Designing a minibinder for a Rieske domain-containing protein

The target is a Rieske domain-containing protein from Prevotellaceae.

Target sequence: MAVLLMATACSTDPEFSAWPCRFVYDNGLHLDQTLATATNSMSRGIFCHITESVRQGAKYLVFTNSDGLSSTQRETAAESESHYQLGLSNGIIVGYQTFNTTPNGGFIAYDAQCPNCVRNGNSLGSSKYIIQMDHKGMATCPTCKRQYMLNNRGIVVNGGKDDHKLEQYALVNCTGPTGVVSVFSRQ

Starting binder: GESPREMAERLLRELGYEVKDPKKFEKAFRNFLKFLERRRKRMQLKSMSQFDLEMWIEAFLRRYFSQ

Structure prediction before any mutation:
């Protein structure tokens, strides 16, 4: 039954990424300020790149935001047991868009990989494809130089019909800078 | 359990995809498996669960056939 539903879903919402994403984070436990800035609906247009790293068997979340802050938080045992999936390979980018054009008050989550380089290249994961955020809501791929509007659903600046906007994740929720942020692919 | 290839063949049937260029698909699938192995090593995982492997292969197939 799920296969038949997925077959119809192939044509119903193509803008949402199928890459695995499973992330639930209670910032009330951590009070991480880098993440808090991007999860505050009163400070729209600030985005946070979230990656996971492993050091000596321990898992860490690394936060870097478009205001220039960065931080690292060791995962709790419960968080590590949830086995986070942060998109294709280079993490996700979350934040409130300046325009309230999407559900959840404009809160959105993007895959951090340049979608055009991934589609045109031979590699599904390369640090060369991580889009680089600026303080004005733009993100630039260092490889192909395409610019993406983080505040407008990741649309490519001056894009042609063959250019893909940033991949986004369908199931997002955010309850505030000291609340819960969750990002799931539709799967 | 299912091997990655067996899982991909099952998912192709379940999702209704038809491979038009088997050599191109095989190359793309092999590159995808190499990507998964590099990811496993980077994240210091001993293995990937069958559930997670299925999610990854389904995502690969959906992307491959959306082009």
């Amino acid at each position: 039954m799920a296969v038949l539903l997925m077959a119809t879903a192939c044509s119903t919402d193509p803008e949402f990424s199928a890459w695995p994403c499973r992330f639930v984070y209670d910032n009330g436990l951590h009070l991480d300020q880098t993440l808090a800035t991007a999860t505050n609906s009163m400070s729209r247009g600030i985005f946070c790149h979230i990656t996971e790293s492993v050091r000596q068997g321990a898992k860490y979340l690394v936060f870097t935001n478009s205001d220039g802050l960065s931080s690292t938080q060791r995962e709790t045992a419960a968080e590590s047991e949830s086995h986070y999936q942060l998109g294709l390979s280079n993490g996700i980018i979350v934040g409130y868009q300046t325009f309230n054009t999407t559900p959840n008050g404009g809160f959105i989550a993007y895959d951090a990989q340049c979608p055009n380089c991934v589609r045109n290249g031979n590699s599904l994961g390369s640090s060369k494809y991580i889009i680089q955020m600026d303080h004005k809501g733009m993100a630039t791929c260092p490889t192909c130089k395409r610019q993406y509007m983080l505040n407008n659903r990741g649309i490519v600046v001056n894009g042609g019909k063959d250019d893909h906007k940033l991949e986004q994740y369908a199931l997002v929720n955010c309850t505030g800078p000291t609340g819960v942020v969750s990002v799931f692919s539709r799967q | 359990g299912e091997s990655p290839r067996e899982m991909a063949e099952r998912l192709l049937r379940e999702l209704g995809y038809e491979v038009k260029d088997p050599k191109k698909f095989e190359k793309a699938f092999r590159n995808f498996l190499k990507f998964l192995e590099r990811r496993r090593k980077r994240m210091q995982l001993k293995s990937m669960s069958q559930f997670d492997l299925e999610m990854w292969i389904e995502a690969f197939l959906r992307r491959y056939f959306s082009q």

All structures and binding outcomes here are computed predictions, with no experimental measurements behind them.

1. Y17V and D52Q replace the binder's Tyr17, a loop residue with no steady target contact, and Asp52 in helix 3, which forms a salt bridge with target Arg22. Predicted binding is far weaker than that of the starting design, which remains the baseline, the best design so far. Gln52 loses the bridge, and Val17 finds no lasting partner. The binder shifts: its Met43 meets target Asn90, and its Trp56 loses a hydrogen bond to target Gln85. The missing charge is a plausible cause, though either substitution could contribute.

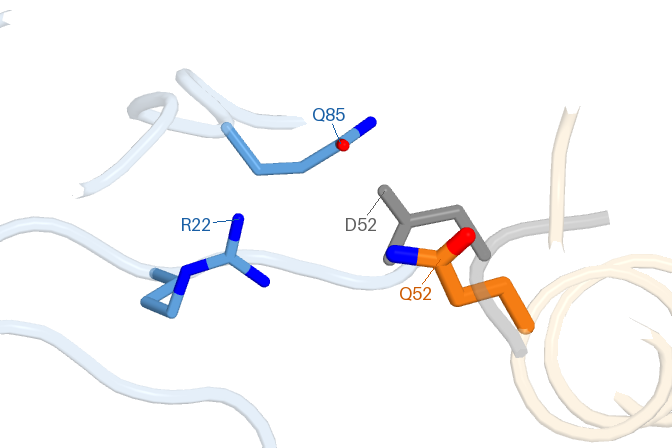
D52Q with the old side chain in gray, the new one in orange, and target Arg22 and Gln85 in blue. These views use one predicted model apiece and draw its polar contacts as dashes; the text counts only contacts that most of the models share.

2. F51W and A59L alter helix 3, where Phe51 grazes target Arg22 and Ala59 rests against target Ala18 and Trp19. This design is predicted to bind far worse. The model cannot place it reliably on the target. Both side chains grow, so crowding is possible at either site.

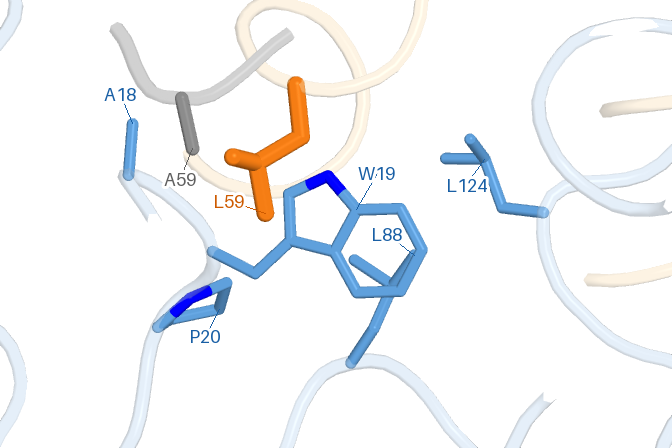
A59L beside target Ala18, Trp19 and Pro20.

3. R39N shortens Arg39 in helix 2, a hydrogen bond partner of target Gln85. The substitution greatly weakens predicted binding. No dependable complex emerges. Asparagine can also form hydrogen bonds, but it probably lacks the reach needed here.

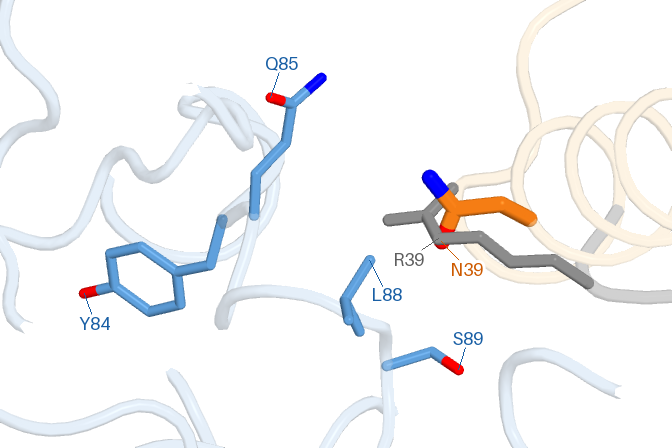
R39N near target Tyr84, Gln85, Leu88 and Ser89.

4. F35I removes a helix 2 ring that lies across target Leu88, Ser89, Leu124 and Gly125. The design shows sharply reduced binding in the prediction. Its placement is uncertain, perhaps because short, branched isoleucine cannot cover the same surface as a flat ring.

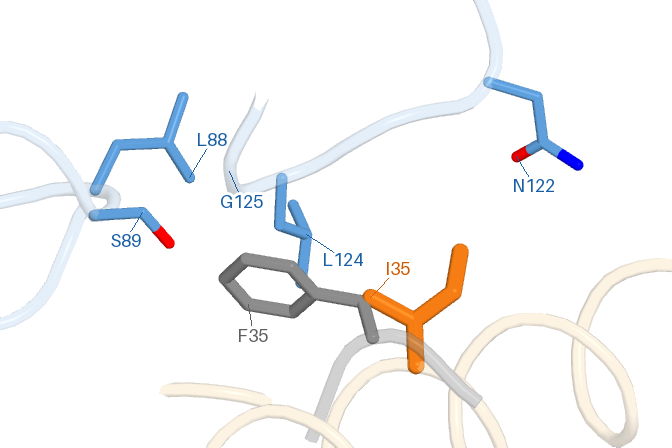
F35I with target Leu88, Ser89, Leu124 and Gly125.

5. Y17A and D52S trim the binder's Tyr17, which has no regular target partner, and Asp52, which pairs with target Arg22. The predicted consequence for complex formation is a large loss. No reliable arrangement is found. Serine cannot supply a salt bridge, though losing tyrosine might also disturb the binder's own fold.

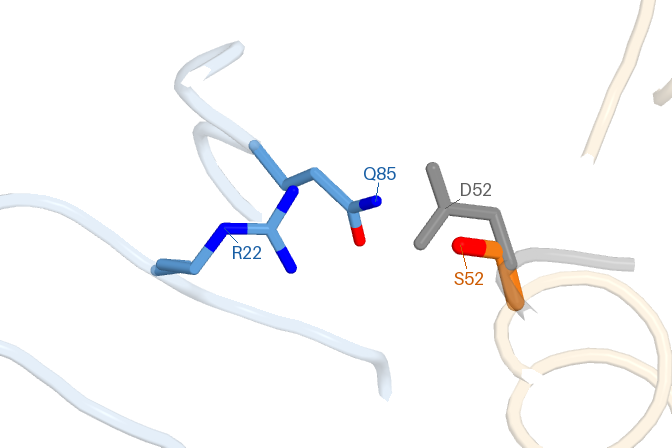
D52S beside target Arg22 and Gln85.

6. D52N alone swaps the acid facing target Arg22 for a neutral amide of similar size. With it introduced, computed affinity falls steeply. Asn52 only brushes target Arg22 and Gln85. Binder Trp56 loses its hydrogen bond to that glutamine, and binder Arg62 leaves target Ala18. Since the shape hardly changes, the negative charge appears to be what matters.

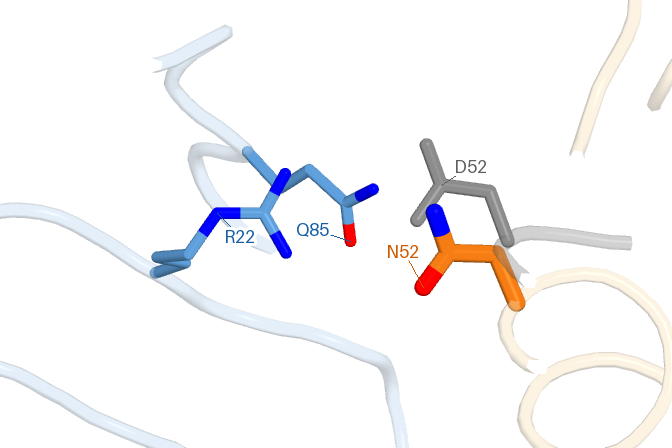
D52N with target Arg22 and Gln85.

7. F35M puts a flexible chain in place of the ring covering target Leu88, Ser89, Leu124 and Gly125. Modelled binding is weaker than that of the baseline. Met35 keeps only Leu124, while binder Phe32 picks up target Trp19 and binder Met43 picks up target Val54. Hydrophobic character alone seems a poor replacement for the ring's broad face.

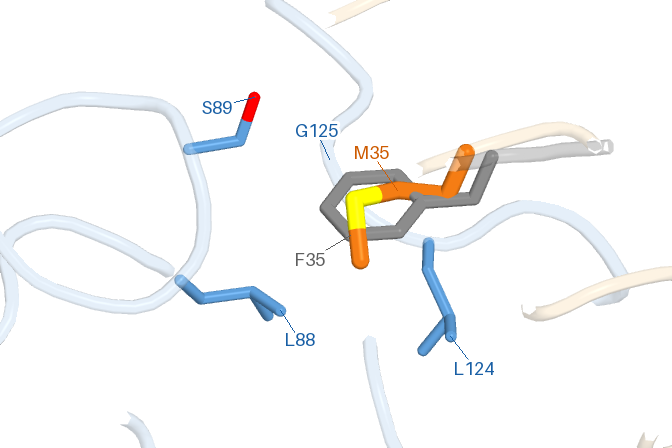
F35M near target Leu88, Ser89, Leu124 and Gly125.

8. F32L and D52Q change Phe32 in helix 2, which touches target Leu124, and the aspartate paired with target Arg22. The design is expected to bind far worse. It has no well-defined position on the target. Losing the charge could be enough to explain this, so the leucine's effect is unknown.

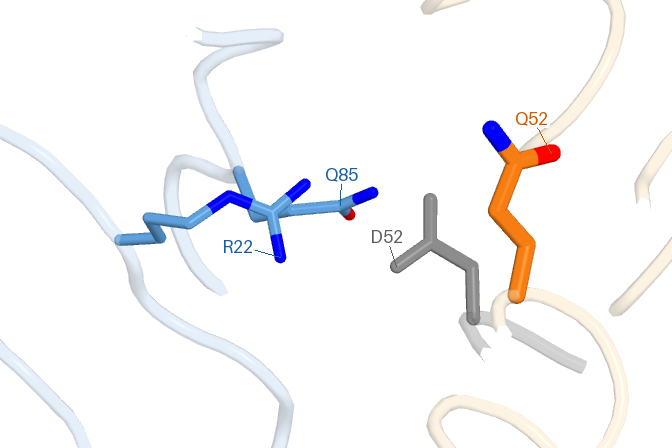
D52Q laid onto the baseline's pose, with target Arg22 and Gln85.

9. F32W enlarges the binder ring that leans on target Leu124. This severely weakens predicted binding. The bound structure is unresolved, but a likely reading is that the site has too little room for tryptophan.

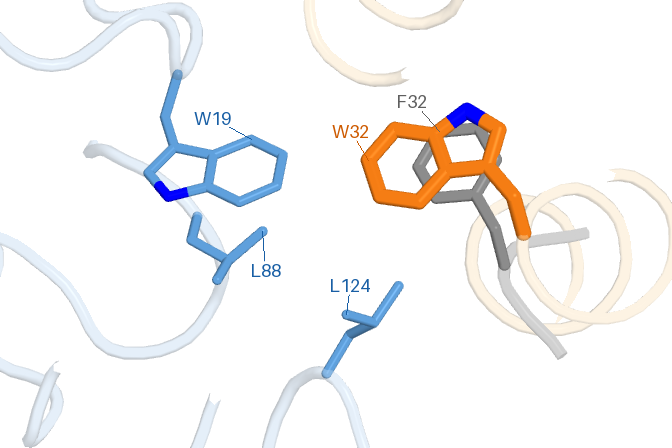
F32W among target Trp19, Leu88 and Leu124.

10. M43K places a positive charge in helix 2, where Met43 lies against target Glu52. The design shows improved predicted binding and becomes the baseline. Lys43 forms a salt bridge with that glutamate. Lysine is long and flexible like methionine, and its complementary charge probably accounts for the gain.

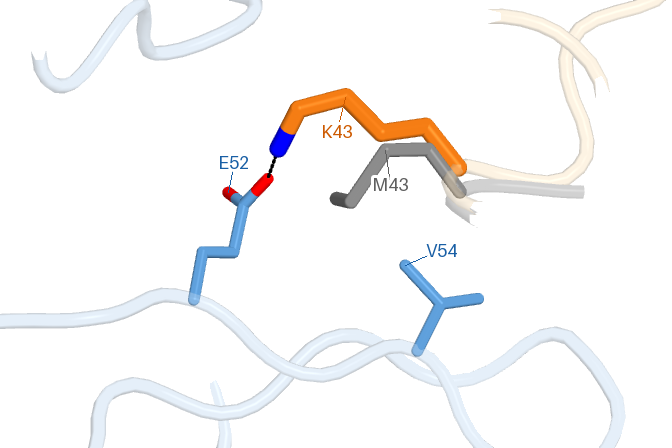
M43K beside target Glu52 and Val54.

11. A59S and Q67D change the alanine against target Ala18 and Trp19 and the binder's last residue, which skims target Arg119. The computed result is a large loss in binding. The model settles on no trustworthy complex. A hydroxyl may be unwelcome on that nonpolar patch, but the two effects cannot be separated.

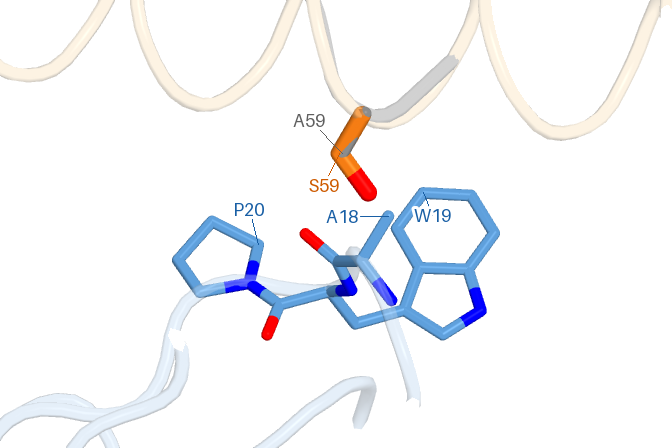
A59S laid onto the baseline's pose, with target Ala18, Trp19 and Pro20.

12. A59I and S66A modify helix 3, where Ala59 meets target Ala18 and Trp19 and Ser66 lightly touches target Arg119. With both introduced, predicted affinity drops sharply. No clear binding geometry survives. Leucine, serine and isoleucine are all larger than alanine, suggesting a tight space at position 59, although each comes with a second substitution.

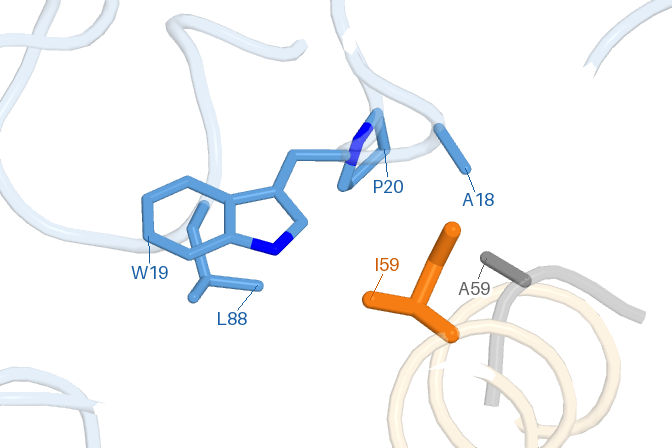
A59I near target Ala18, Trp19, Pro20 and Leu88.

13. F35Y adds a hydroxyl to the ring on target Leu88, Ser89 and Leu124, while Q44F replaces a loop glutamine that touches target Val54 and hydrogen bonds to the backbone of target Gly57. Predicted binding is far weaker than the baseline's. The new contacts cannot be read with confidence. The hydroxyl may fit poorly, the glutamine's hydrogen bond may be missed, or both.

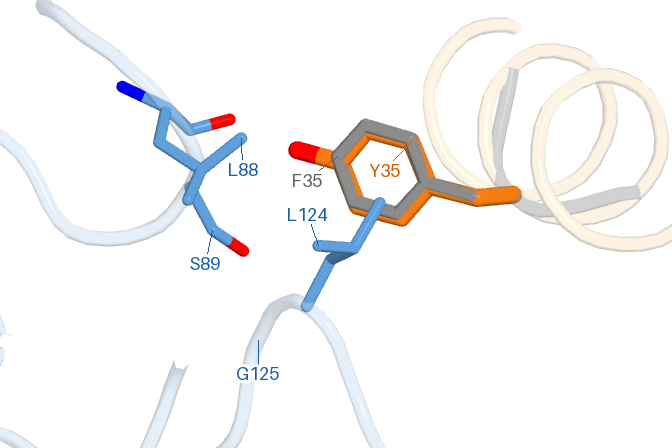
F35Y laid onto the baseline's pose, with target Leu88, Ser89, Leu124 and Gly125.

14. R63W replaces a helix 3 arginine that rests on target Trp19, close to the like charge of target Arg119. This design is predicted to bind better and becomes the baseline. Trp63 nestles against target Trp19, Val118, Arg119 and Leu124, with a backbone hydrogen bond to Arg119. Relief of repulsion and broader packing probably both help. Elsewhere, binder Phe35 regains target Gly125, and binder Arg38 hydrogen bonds to target Ser123. Binder Trp56 trades its hydrogen bond to target Gln85 for packing, and binder Asp52 loses its links to target Arg22 and Gln85 in this model.

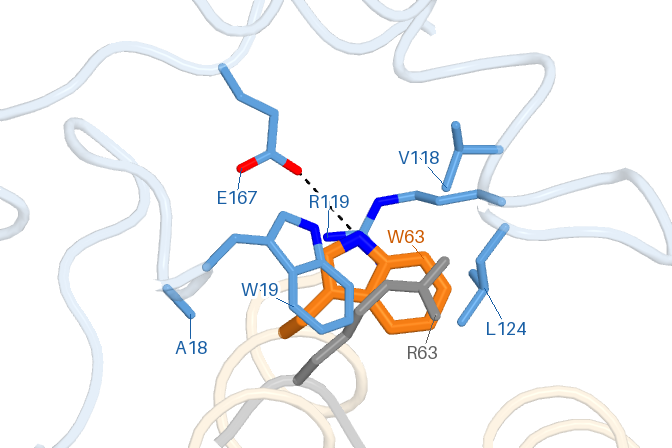
R63W with target Trp19, Val118, Arg119 and Leu124.

15. M48I and M55L replace two binder methionines: Met48 in a loop, without steady target contact, and Met55 in helix 3, against target Pro20. Together they strengthen predicted binding, and both join the baseline. Ile48 still has no consistent partner, and Leu55 only grazes target Pro20, Arg22 and Gln187. These contacts do not explain the gain, and neither substitution can take sole credit.

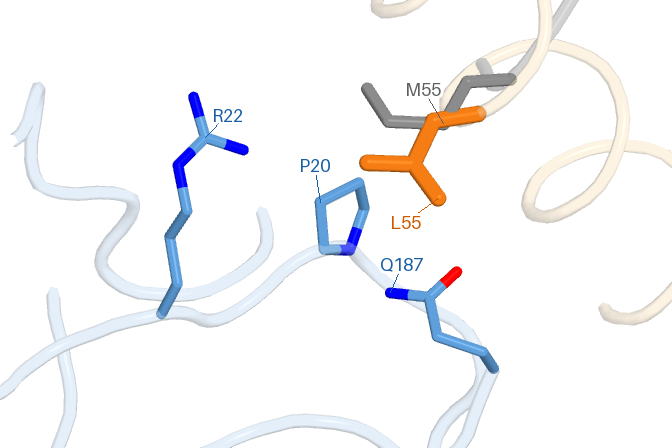
M55L near target Pro20, Arg22 and Gln187.

16. F32R puts a charged side chain where the binder's ring meets target Leu124. The design shows greatly reduced binding in the model. No convincing complex forms. With the tryptophan result, this suggests that both size and nonpolar character matter here.

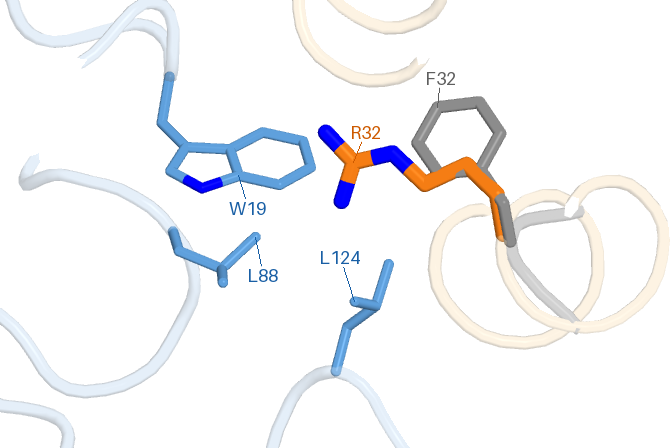
F32R laid onto the baseline's pose, with target Trp19, Leu88 and Leu124.

17. Q44K adds a charge to the binder loop where Gln44 rests on target Val54. The predicted effect on binding is a loss. Lys44 holds no steady contact, and binder Arg62 leaves target Ala18, although binder Ala59 gains target Pro20. Lysine may prefer water to the valine's nonpolar surface.

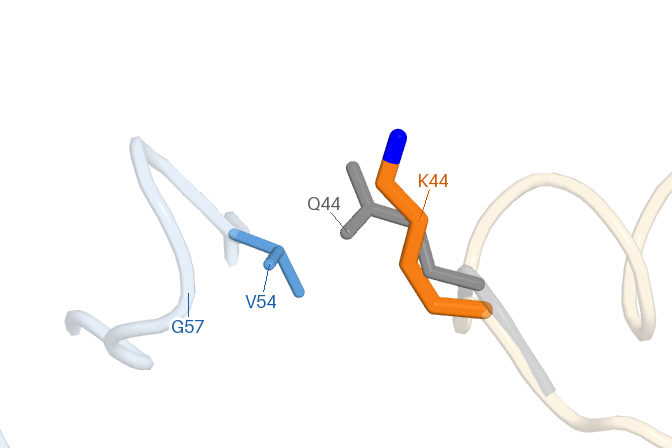
Q44K beside target Val54 and Gly57.

18. N31L changes a helix 2 asparagine that just reaches target Asn122. With it introduced, computed affinity holds about steady, and the baseline stays as it is. Leu31 sits against Asn122, and binder Ala59 gains target Pro20. A nonpolar side chain probably earns little from a polar partner.

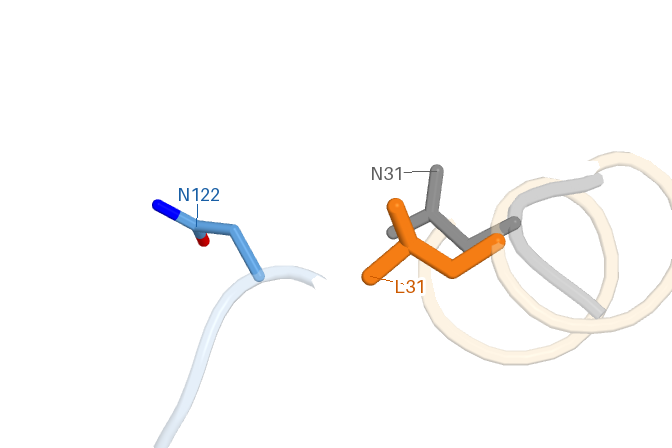
N31L beside target Asn122.

The best design overall is design 15, which carries M43K, M48I, M55L and R63W. It is predicted to bind far better than the start, and its confidently modelled interface includes the salt bridge from binder Asp52 to target Arg22.

Final binder: GESPREMAERLLRELGYEVKDPKKFEKAFRNFLKFLERRRKRKQLKSISQFDLELWIEAFLRWYFSQ

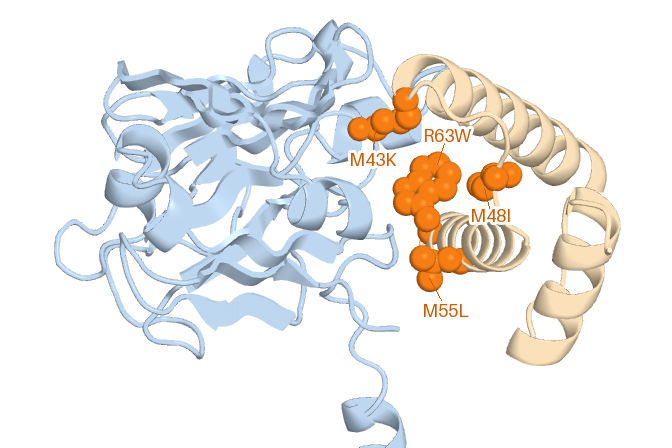
The final complex, with the target pale blue, the binder pale orange, and side chains that differ from the start as orange spheres.

The predictions favor a binder that covers the target's nonpolar surface with well-fitted aromatic rings. Binder Phe32 sits on target Leu124, and binder Phe35 spans target Leu88, Ser89 and Leu124. Binder Trp63 reaches target Trp19, Val118, Arg119 and Leu124. Binder Trp56, never varied, covers target Trp19, Pro20 and Leu88.

Around these rings, the predictions favor complementary polar groups: aspartate at binder position 52 for target Arg22, lysine at 43 for target Glu52, and a long arginine at 39 for target Gln85. Glutamine is preferred to lysine at 44, beside target Val54. Alanine looks safest at 59, though that evidence comes only from paired substitutions.

The changes to avoid in the binder, by these predictions, are neutralizing Asp52, shortening Arg39, removing the ring at 35, adding bulk or charge at 32, and placing a positive charge at 63, next to target Arg119.